Designing a minibinder against a clostridial 4'-phosphopantetheinyl transferase

A phenylalanine on one of the target's helices is the landmark of this site, which also includes a neighboring strand with backbone groups available for pairing. The target is a 4'-phosphopantetheinyl transferase from Clostridia, possibly just one domain of it, and the binder has 66 residues. All structures and binding outcomes here are computational predictions, presumably reasonable guesses but not measured results.

Target sequence: MIYLATYEPGGSLYNREREHILGRSLLNFGLMKEYGRTWEVEQETGSKPCLKGAEDVEFNISHTRGLVVCAVADRALGVDTERIRPFKEGLMRRVCSESERGFVLEGRSEAARQERFFRLWTLKESFVKAIGRGLAFPLGDITFSLEEGAVKGSIPGWRFYQSRVYQSYIISVCAADEKGEAV

Starting binder: MLQYEIIERDGHPVLRFRKNDSRPWFSLSEKGNMVILPVPDYSDEDLEEIQKYLARNAKKFFKLLQ

Modelled complex:
């Protein structure tokens, strides 16, 4: 299940601490809805946060300007969200495989190219978060096949959900096909 | 005390709530596998209070949305 909170980007009261509070509130709301209880969140420096003493309960939180997203599942899980915006070619070359770069550049407008890039970017980031790897993962070595509104080709053993919300945001969720599956 | 009510929007139930008559409404809705919560411009203290209230009452509120 995916829980999201929107807020006015550039509101005078909004900052990174508030995004963190919203993320934890979405988590606790989701845990109470799905399990009837909460757990203490535990995080060691440089590690993905987890639920202390929970089994088969996974969560992941992502935020971007104006949106906070929390996903909760019974399997390994990652979520990423980004606002669709201009991007640098150097970033695309590092993130995208050859075929994916072609797919992005074949977009008929700047808006279409931006959307295609952030669809790929958020899928890759959601996967990296799901497997618990850091920034050193070679993103260009993974290839997704995309259609309009759908993820057609992906990574064996993993499921991907992708949605565009409020015209400006991409949300990607990566989940293992089976419970307790580890990479 | 928080005020809450169920309204209908586009054929779907929506829970909305606010701190009092002078404050904007929060909305809580479920759409497919997503739960959506637009957050109005509240103070930090009010936001934390509302979020704790939501978490404590989550089961109740989702039953009202069914």
């Amino acid at each position: 299940m995916i829980y999201l909170a929107t807020y006015e980007p550039g509101g005078s009261l909004y900052n990174r601490e508030r995004e963190h509070i919203l993320g934890r509130s979405l988590l606790n709301f989701g845990l109470m809805k799905e399990y009837g209880r909460t757990w203490e969140v535990e995080q060691e420096t440089g590690s993905k946060p987890c639920l202390k003493g929970a089994e088969d309960v996974e969560f992941n939180i992502s935020h971007t300007r104006g949106l906070v997203v929390c996903a909760v599942a019974d399997r390994a899980l990652g979520v990423d969200t980004e606002r669709i915006r201009p991007f640098k070619e150097g970033l695309m070359r590092r993130v995208c495989s050859e075929s994916e770069r072609g797919f992005v550049l074949e977009g008929r407008s700047e808006a279409a190219r931006q959307e295609r890039f952030f669809r790929l970017w958020t899928l890759k980031e959601s996967f990296v978060k799901a497997i618990g790897r850091g920034l050193a993962f070679p993103l260009g070595d993974i290839t997704f096949s995309l259609e309009e509104g759908a993820v057609k080709g992906s990574i064996p053993g993993w499921r991907f959900y992708q949605s565009r919300v409020y015209q400006s945001y991409i949300i990607s969720v990566c989940a293992a096909d089976e419970k307790g599956e580890a990479v | 005390m928080l005020q809450y009510e169920i309204i209908e929007r586009d054929g779907h139930p929506v829970l909305r709530f606010r701190k009092n008559d002078s404050r904007p409404w929060f909305s809580l809705s479920e759409k497919g596998n997503m739960v959506i919560l637009p957050v109005p411009d509240y103070s930090d203290e009010d936001l934390e209070e509302i979020q704790k209230y939501l978490a404590r009452n989550a089961k109740k509120f989702f039953k009202l949305l069914q």

The binder's fourth strand pairs with the target's Ile2, Leu4 and Thr6, while its helix runs along the target helix from Arg18 past Phe29 to Lys33. Every substitution is in the binder, and each candidate is compared with the parent sequence, meaning the best design so far.

Candidate 1. If Leu28→Phe, Glu30→Tyr and Phe62→Trp are made together, binding is likely to be poorer. In the parent sequence, Leu28 and Phe62 rest on the target's Phe29, and Glu30 forms a salt bridge with its Lys33. The variant has no reliable pose. Three larger aromatics may crowd this patch, but none can be blamed individually.

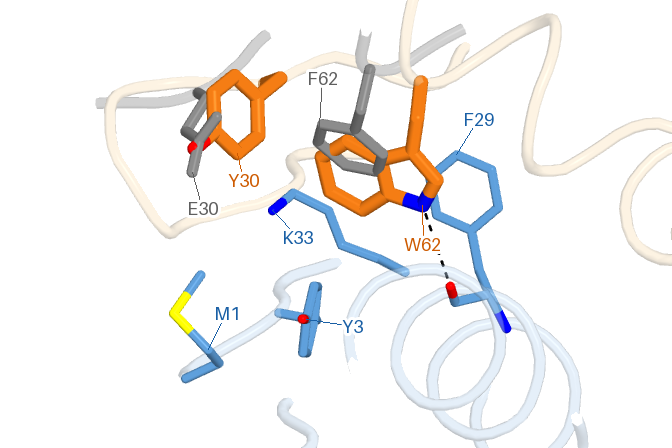
Phe62→Trp and Glu30→Tyr near target Met1, Tyr3, Phe29 and Lys33, with old side chains gray, new ones orange and target residues blue. These views use one predicted model apiece and draw its polar contacts as dashes; the text counts only contacts that most of the models share.

Candidate 2. Here's the deal with Glu30→Ala, Asn33→Ala and Pro38→Leu: the variant is predicted to bind worse. Glu30 loses the charge that pairs with target Lys33. Asn33 hydrogen-bonds to target Ile2 through its backbone, which alanine could also do, and Pro38 only grazes target Thr6. The new pose is too uncertain to locate the cause.

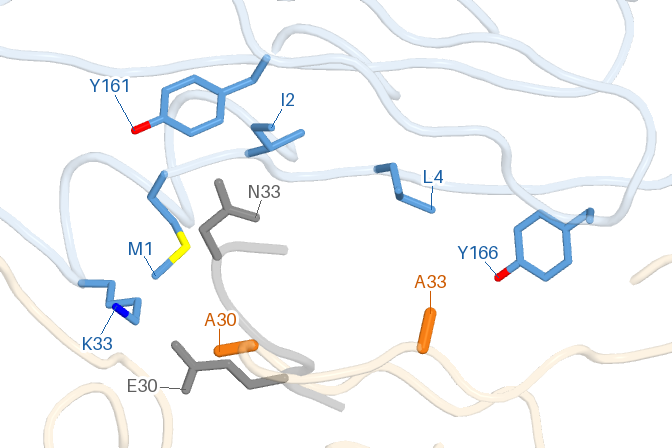
Asn33→Ala and Glu30→Ala, overlaid on the earlier pose, near target Met1, Ile2 and Lys33.

Candidate 3. Gln51→Met comes out as strongly affinity-enhancing in the prediction. This helix position gives up a hydrogen bond to target Ser25 but still packs against it. The binder's Leu47 gains contacts with target Arg18 and Ile21, and its Asp41 gains a salt bridge to Arg18. A flexible, nonpolar side chain plausibly seats the helix better on this rather greasy surface. This becomes the parent sequence.

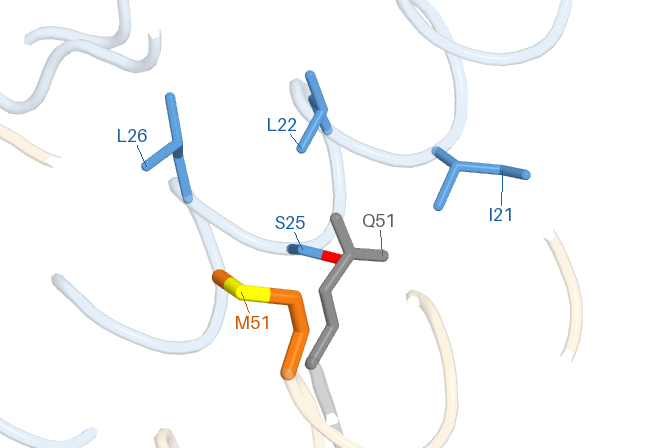
Gln51→Met among target Ile21, Leu22, Ser25 and Leu26.

Candidate 4. With Ser43→Glu, Leu47→Met and Ala58→Ile, binding is likely to weaken. Loop position 43 loses a faint touch on target Arg18. Met47 keeps target Leu22 but lets go of Arg18 and Ile21, while Ile58 meets the same target residues as alanine. The binder's Met51 gains contacts and its Ala55 leaves target Asn28, suggesting a shifted helix, though the three effects cannot be separated here.

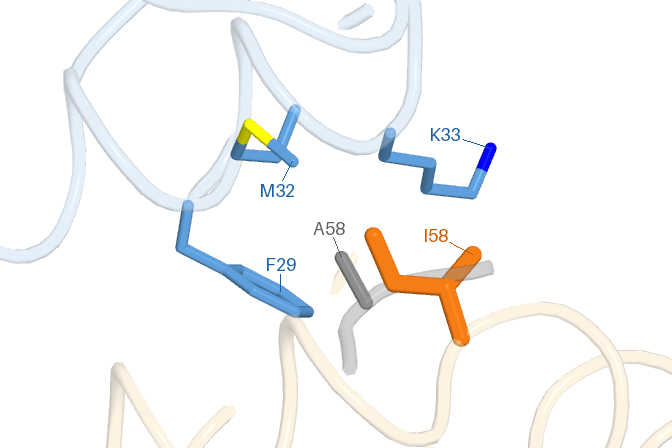
Ala58→Ile facing target Phe29, Met32 and Lys33.

Candidate 5. The Ser43→Leu variant is predicted to bind about the same. Serine only brushes target Arg18, and leucine finds no lasting partner. The binder's Asp41 and Tyr42 lose their links to Arg18, while its Asp44 trades target Ile21 for Ser12 and Leu13. These changes may cancel out, and the parent sequence stays.

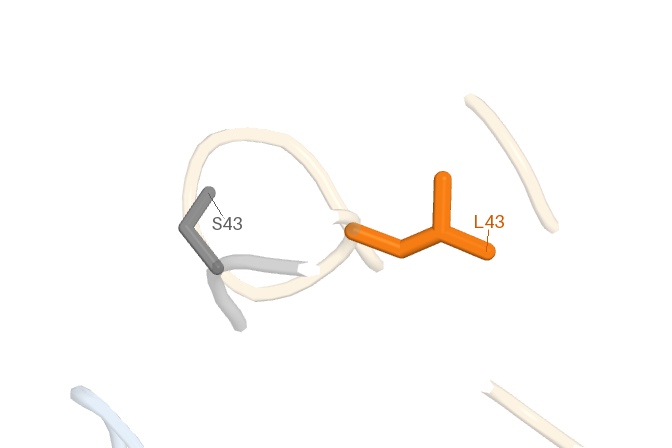
Ser43→Leu, with the old binder overlaid on the new pose and no target residue close enough to draw.

Candidate 6. Ala58→Ser is computed to be affinity-reducing. The alanine's methyl group points from the binder helix toward target Phe29, Met32 and Lys33. Serine keeps Phe29 and Lys33 but loses Met32, and the binder's Asp41 drops its salt bridge. A hydroxyl is probably a poor match for this largely nonpolar niche.

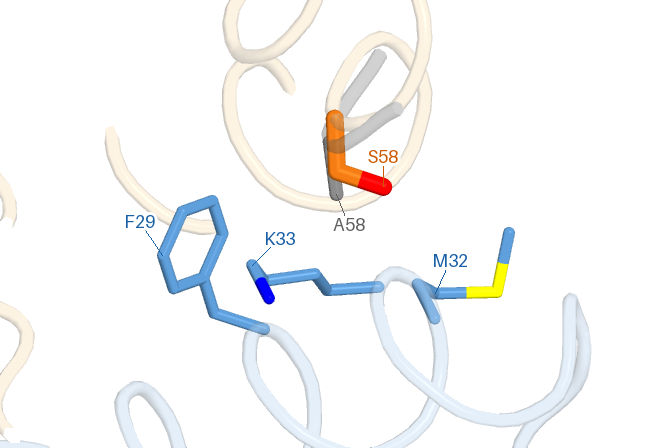
Ala58→Ser facing target Phe29, Met32 and Lys33.

Candidate 7. If Leu54→Gln is made, binding is likely to be much poorer. Leu54, one helical turn before Ala58, packs against the ring of target Phe29. With glutamine there, the complex cannot be placed with confidence. The likely reason is that a polar amide replaces hydrocarbon that suits the aromatic ring.

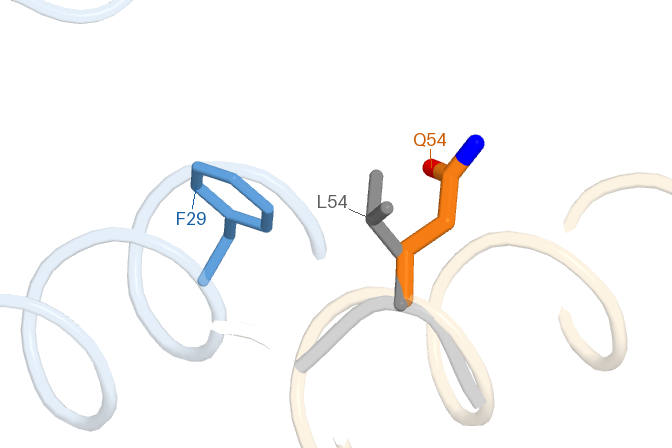
Leu54→Gln beside target Phe29.

Candidate 8. Here is Ala58→Ile on its own: it is predicted to bind far worse. Isoleucine still touches target Phe29, Met32 and Lys33. As in candidate 4, though, the binder's Ala55 leaves target Asn28 and its Met51 reaches Phe29. The branched side chain seems to push the helix out of position, and it may well have contributed to that earlier loss.

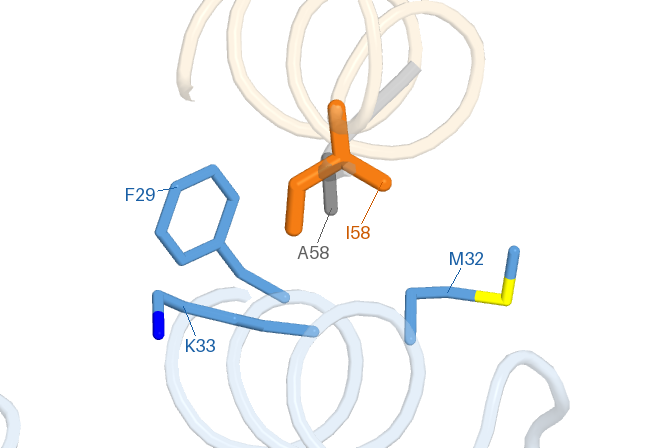
Ala58→Ile against target Phe29, Met32 and Lys33.

Candidate 9. The combination of Leu28→Tyr, Leu37→Met and Ala55→Trp is modelled as affinity-reducing. Tyr28 still meets target Phe29. Met37 preserves the strand pairing and adds target Leu26 and Phe29, while Trp55 adds target Thr38 to alanine's contacts. The extra contacts do not explain the decline, although collective crowding around Phe29 is possible.

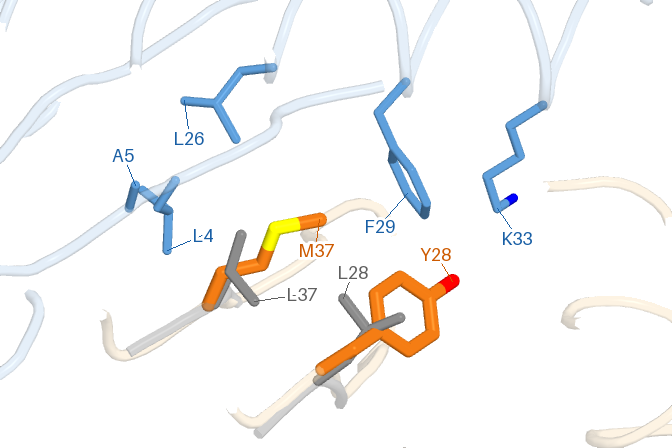
Leu37→Met and Leu28→Tyr near target Leu4, Ala5, Leu26 and Phe29.

Candidate 10. Making Val35→Met, Ile36→Phe and Leu37→Met is likely to weaken binding. All three lie on the pairing strand, whose backbone hydrogen bonds survive. Met35 reaches target Phe29, Phe36 reaches target Val165 and Tyr166, and Met37 loses target Ala5. Giving up two beta-branched residues, which favor strands, could be a cost, but no single cause is established.

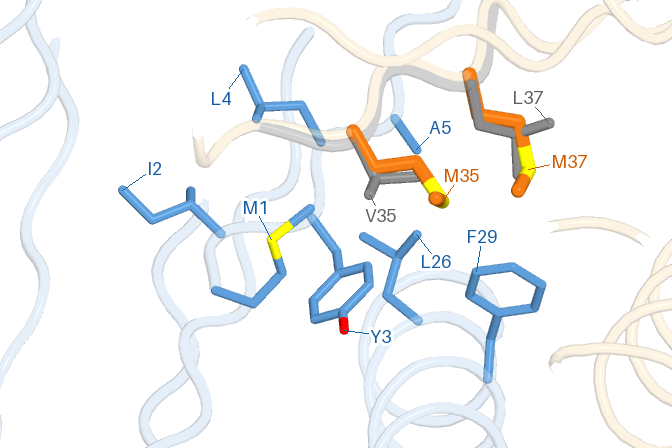
Val35→Met and Leu37→Met along target Ile2, Tyr3, Leu4 and Ala5, near Phe29.

Candidate 11. As for the Ala58→Gly variant, it is predicted to bind worse. Without the methyl group, contact with target Met32 and Lys33 disappears and Phe29 is hardly reached. Glycine also tends to destabilize helices. Taken with serine and isoleucine, this suggests a niche sized for one small, nonpolar side chain.

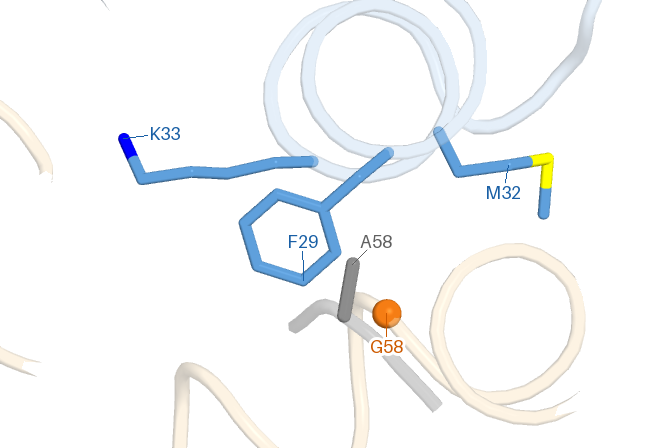
Ala58→Gly opposite target Phe29, Met32 and Lys33.

Candidate 12. The prediction for Leu47→Ala is strongly affinity-reducing. Leucine, early in the binder helix, spans target Arg18, Ile21 and Leu22, whereas alanine holds none of them steadily. The binder's Ile36 and Ala55 also slip from target Leu4 and Asn28. Leu47 therefore looks like an anchor whose bulk helps position the wider interface.

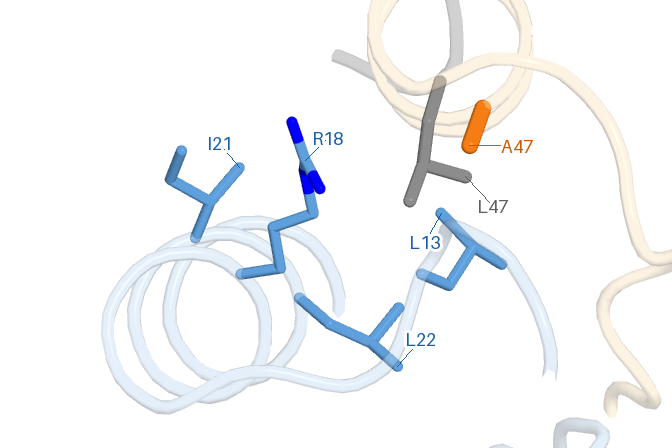
Leu47→Ala near target Arg18, Ile21 and Leu22.

Candidate 13. If Phe62→Met is made, binding is likely to be better. In the current parent sequence, this residue late in the helix packs only on target Lys33. Methionine reaches both Lys33 and Phe29, perhaps because it can bend where a rigid ring cannot. The binder's Asp41 again loses its salt bridge to target Arg18, so that pair appears dispensable. Met62 is carried forward.

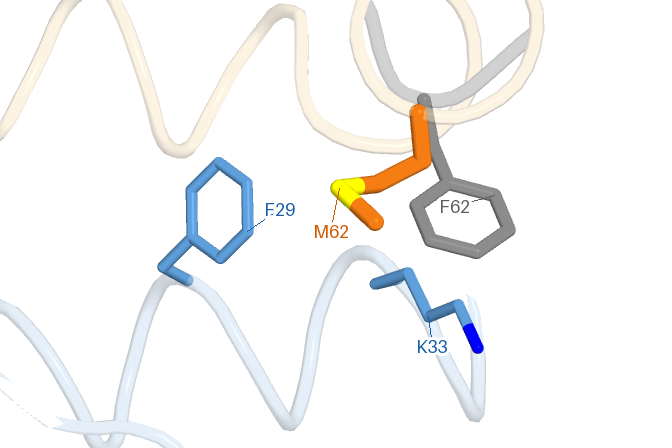
Phe62→Met beside target Phe29 and Lys33.

Candidate 14. Here's the deal with Ile36→Glu, Pro38→Glu and Glu48→Arg: the variant is predicted to bind better. On the strand, Glu36 keeps the packing on target Leu4 and adds a hydrogen bond to target Tyr166, while Glu38 merely skims Thr6. On the helix, Arg48 keeps target Ile21 and forms a salt bridge with Glu17, replacing a like charge with an opposite one. Either new bond could help, but neither is tested alone. All three substitutions join the parent sequence.

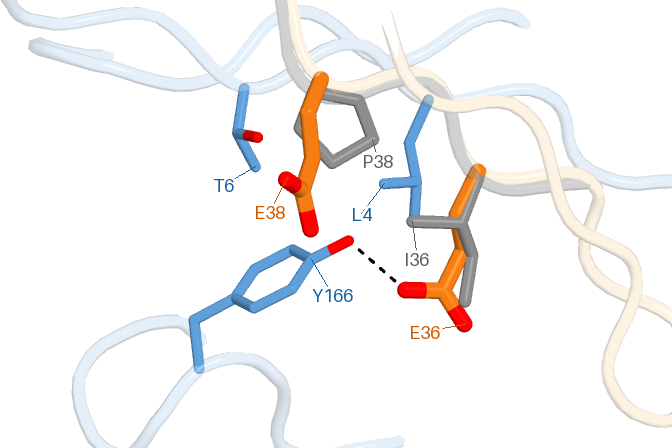
Ile36→Glu and Pro38→Glu near target Leu4, Thr6 and Tyr166.

Candidate 15. Asp44→Gly is computed to be roughly affinity-neutral. At the start of the helix, aspartate pairs with target Arg18 and packs on Ile21, while glycine makes only glancing contacts. The binder's Tyr42 loses its hydrogen bond to Arg18, but its Asp41 picks up target Gly11 and Ser12, which may compensate. The parent sequence is unchanged.

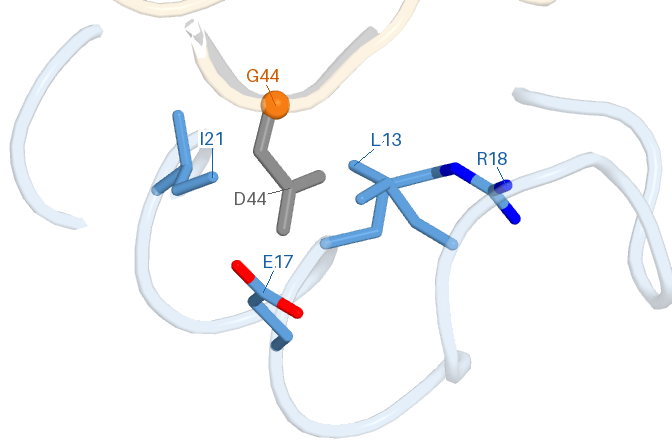
Asp44→Gly near target Leu13, Glu17, Arg18 and Ile21.

Candidate 16. With Leu54→Asp, binding is likely to be far poorer. Aspartate still touches target Phe29, so the contacts alone do not account for the drop. Pressing a carboxylate against a nonpolar ring probably strips away its water with nothing in return. As with glutamine, the result points to a need for hydrophobic character here.

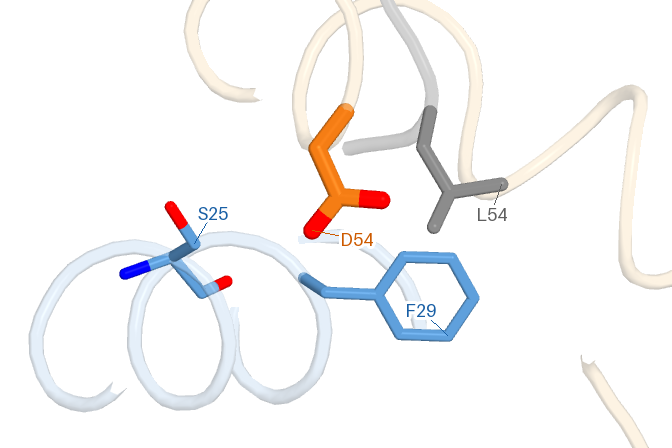
Leu54→Asp near target Ser25 and Phe29.

Candidate 17. The Asn33→Tyr variant is predicted to bind about as well as the parent sequence. This loop residue keeps its backbone hydrogen bond to target Ile2, while its packing moves from target Tyr161 to Ile2. It looks like an even trade at a position that works mainly through its backbone. Asparagine stays.

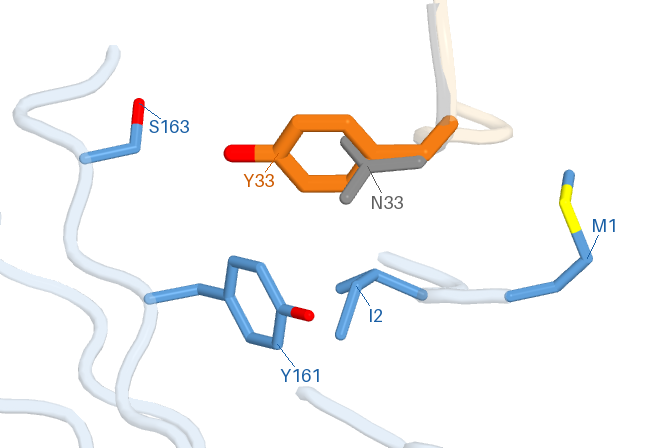
Asn33→Tyr near target Met1, Ile2, Tyr161 and Ser163.

Candidate 18. Asp44→Glu is modelled as about affinity-neutral. The longer side chain keeps target Ile21 but loses the Arg18 salt bridge and sits against the like-charged Glu17. That sounds unfavorable, yet little changes. Together with the glycine result, it suggests a forgiving edge position where water may screen the charges. The substitution is not kept.

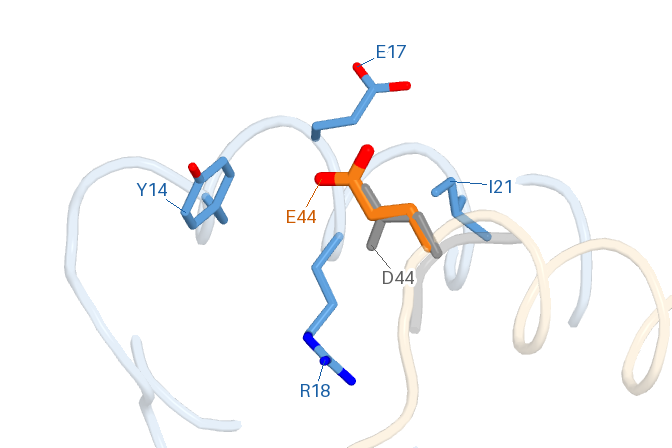
Asp44→Glu near target Glu17, Arg18 and Ile21.

The best design overall is candidate 14, which carries Ile36→Glu, Pro38→Glu, Glu48→Arg, Gln51→Met and Phe62→Met. It has a confidently modelled interface and is predicted to bind far better than the starting binder.

Final binder: MLQYEIIERDGHPVLRFRKNDSRPWFSLSEKGNMVELEVPDYSDEDLREIMKYLARNAKKFMKLLQ

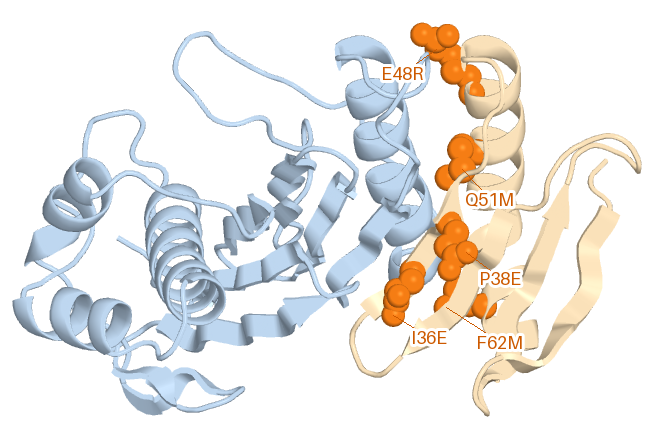
The whole final complex, with the target pale blue, the binder pale orange and side chains that differ from the start as orange spheres.

For this target, the predictions favor a strand paired with its Ile2, Leu4 and Thr6, plus a helix with a closely fitted nonpolar face. On that helix, they favor a leucine-sized anchor at binder position 47 against target Ile21 and Leu22, and methionine at 51 over target Ser25. Around target Phe29, they favor leucine at 54, alanine at 58 and flexible methionine at 62.

At the edges, binder Glu36 near target Tyr166 and binder Arg48 near target Glu17 are favored as part of a set with Glu38. Binder positions 33, 43 and 44 tolerate the single substitutions tried. The predictions argue against shrinking position 47, putting a polar group at 54, or making 58 bulkier, smaller or more polar. They also disfavor enlarging several side chains around Phe29 at once, even when that adds contacts.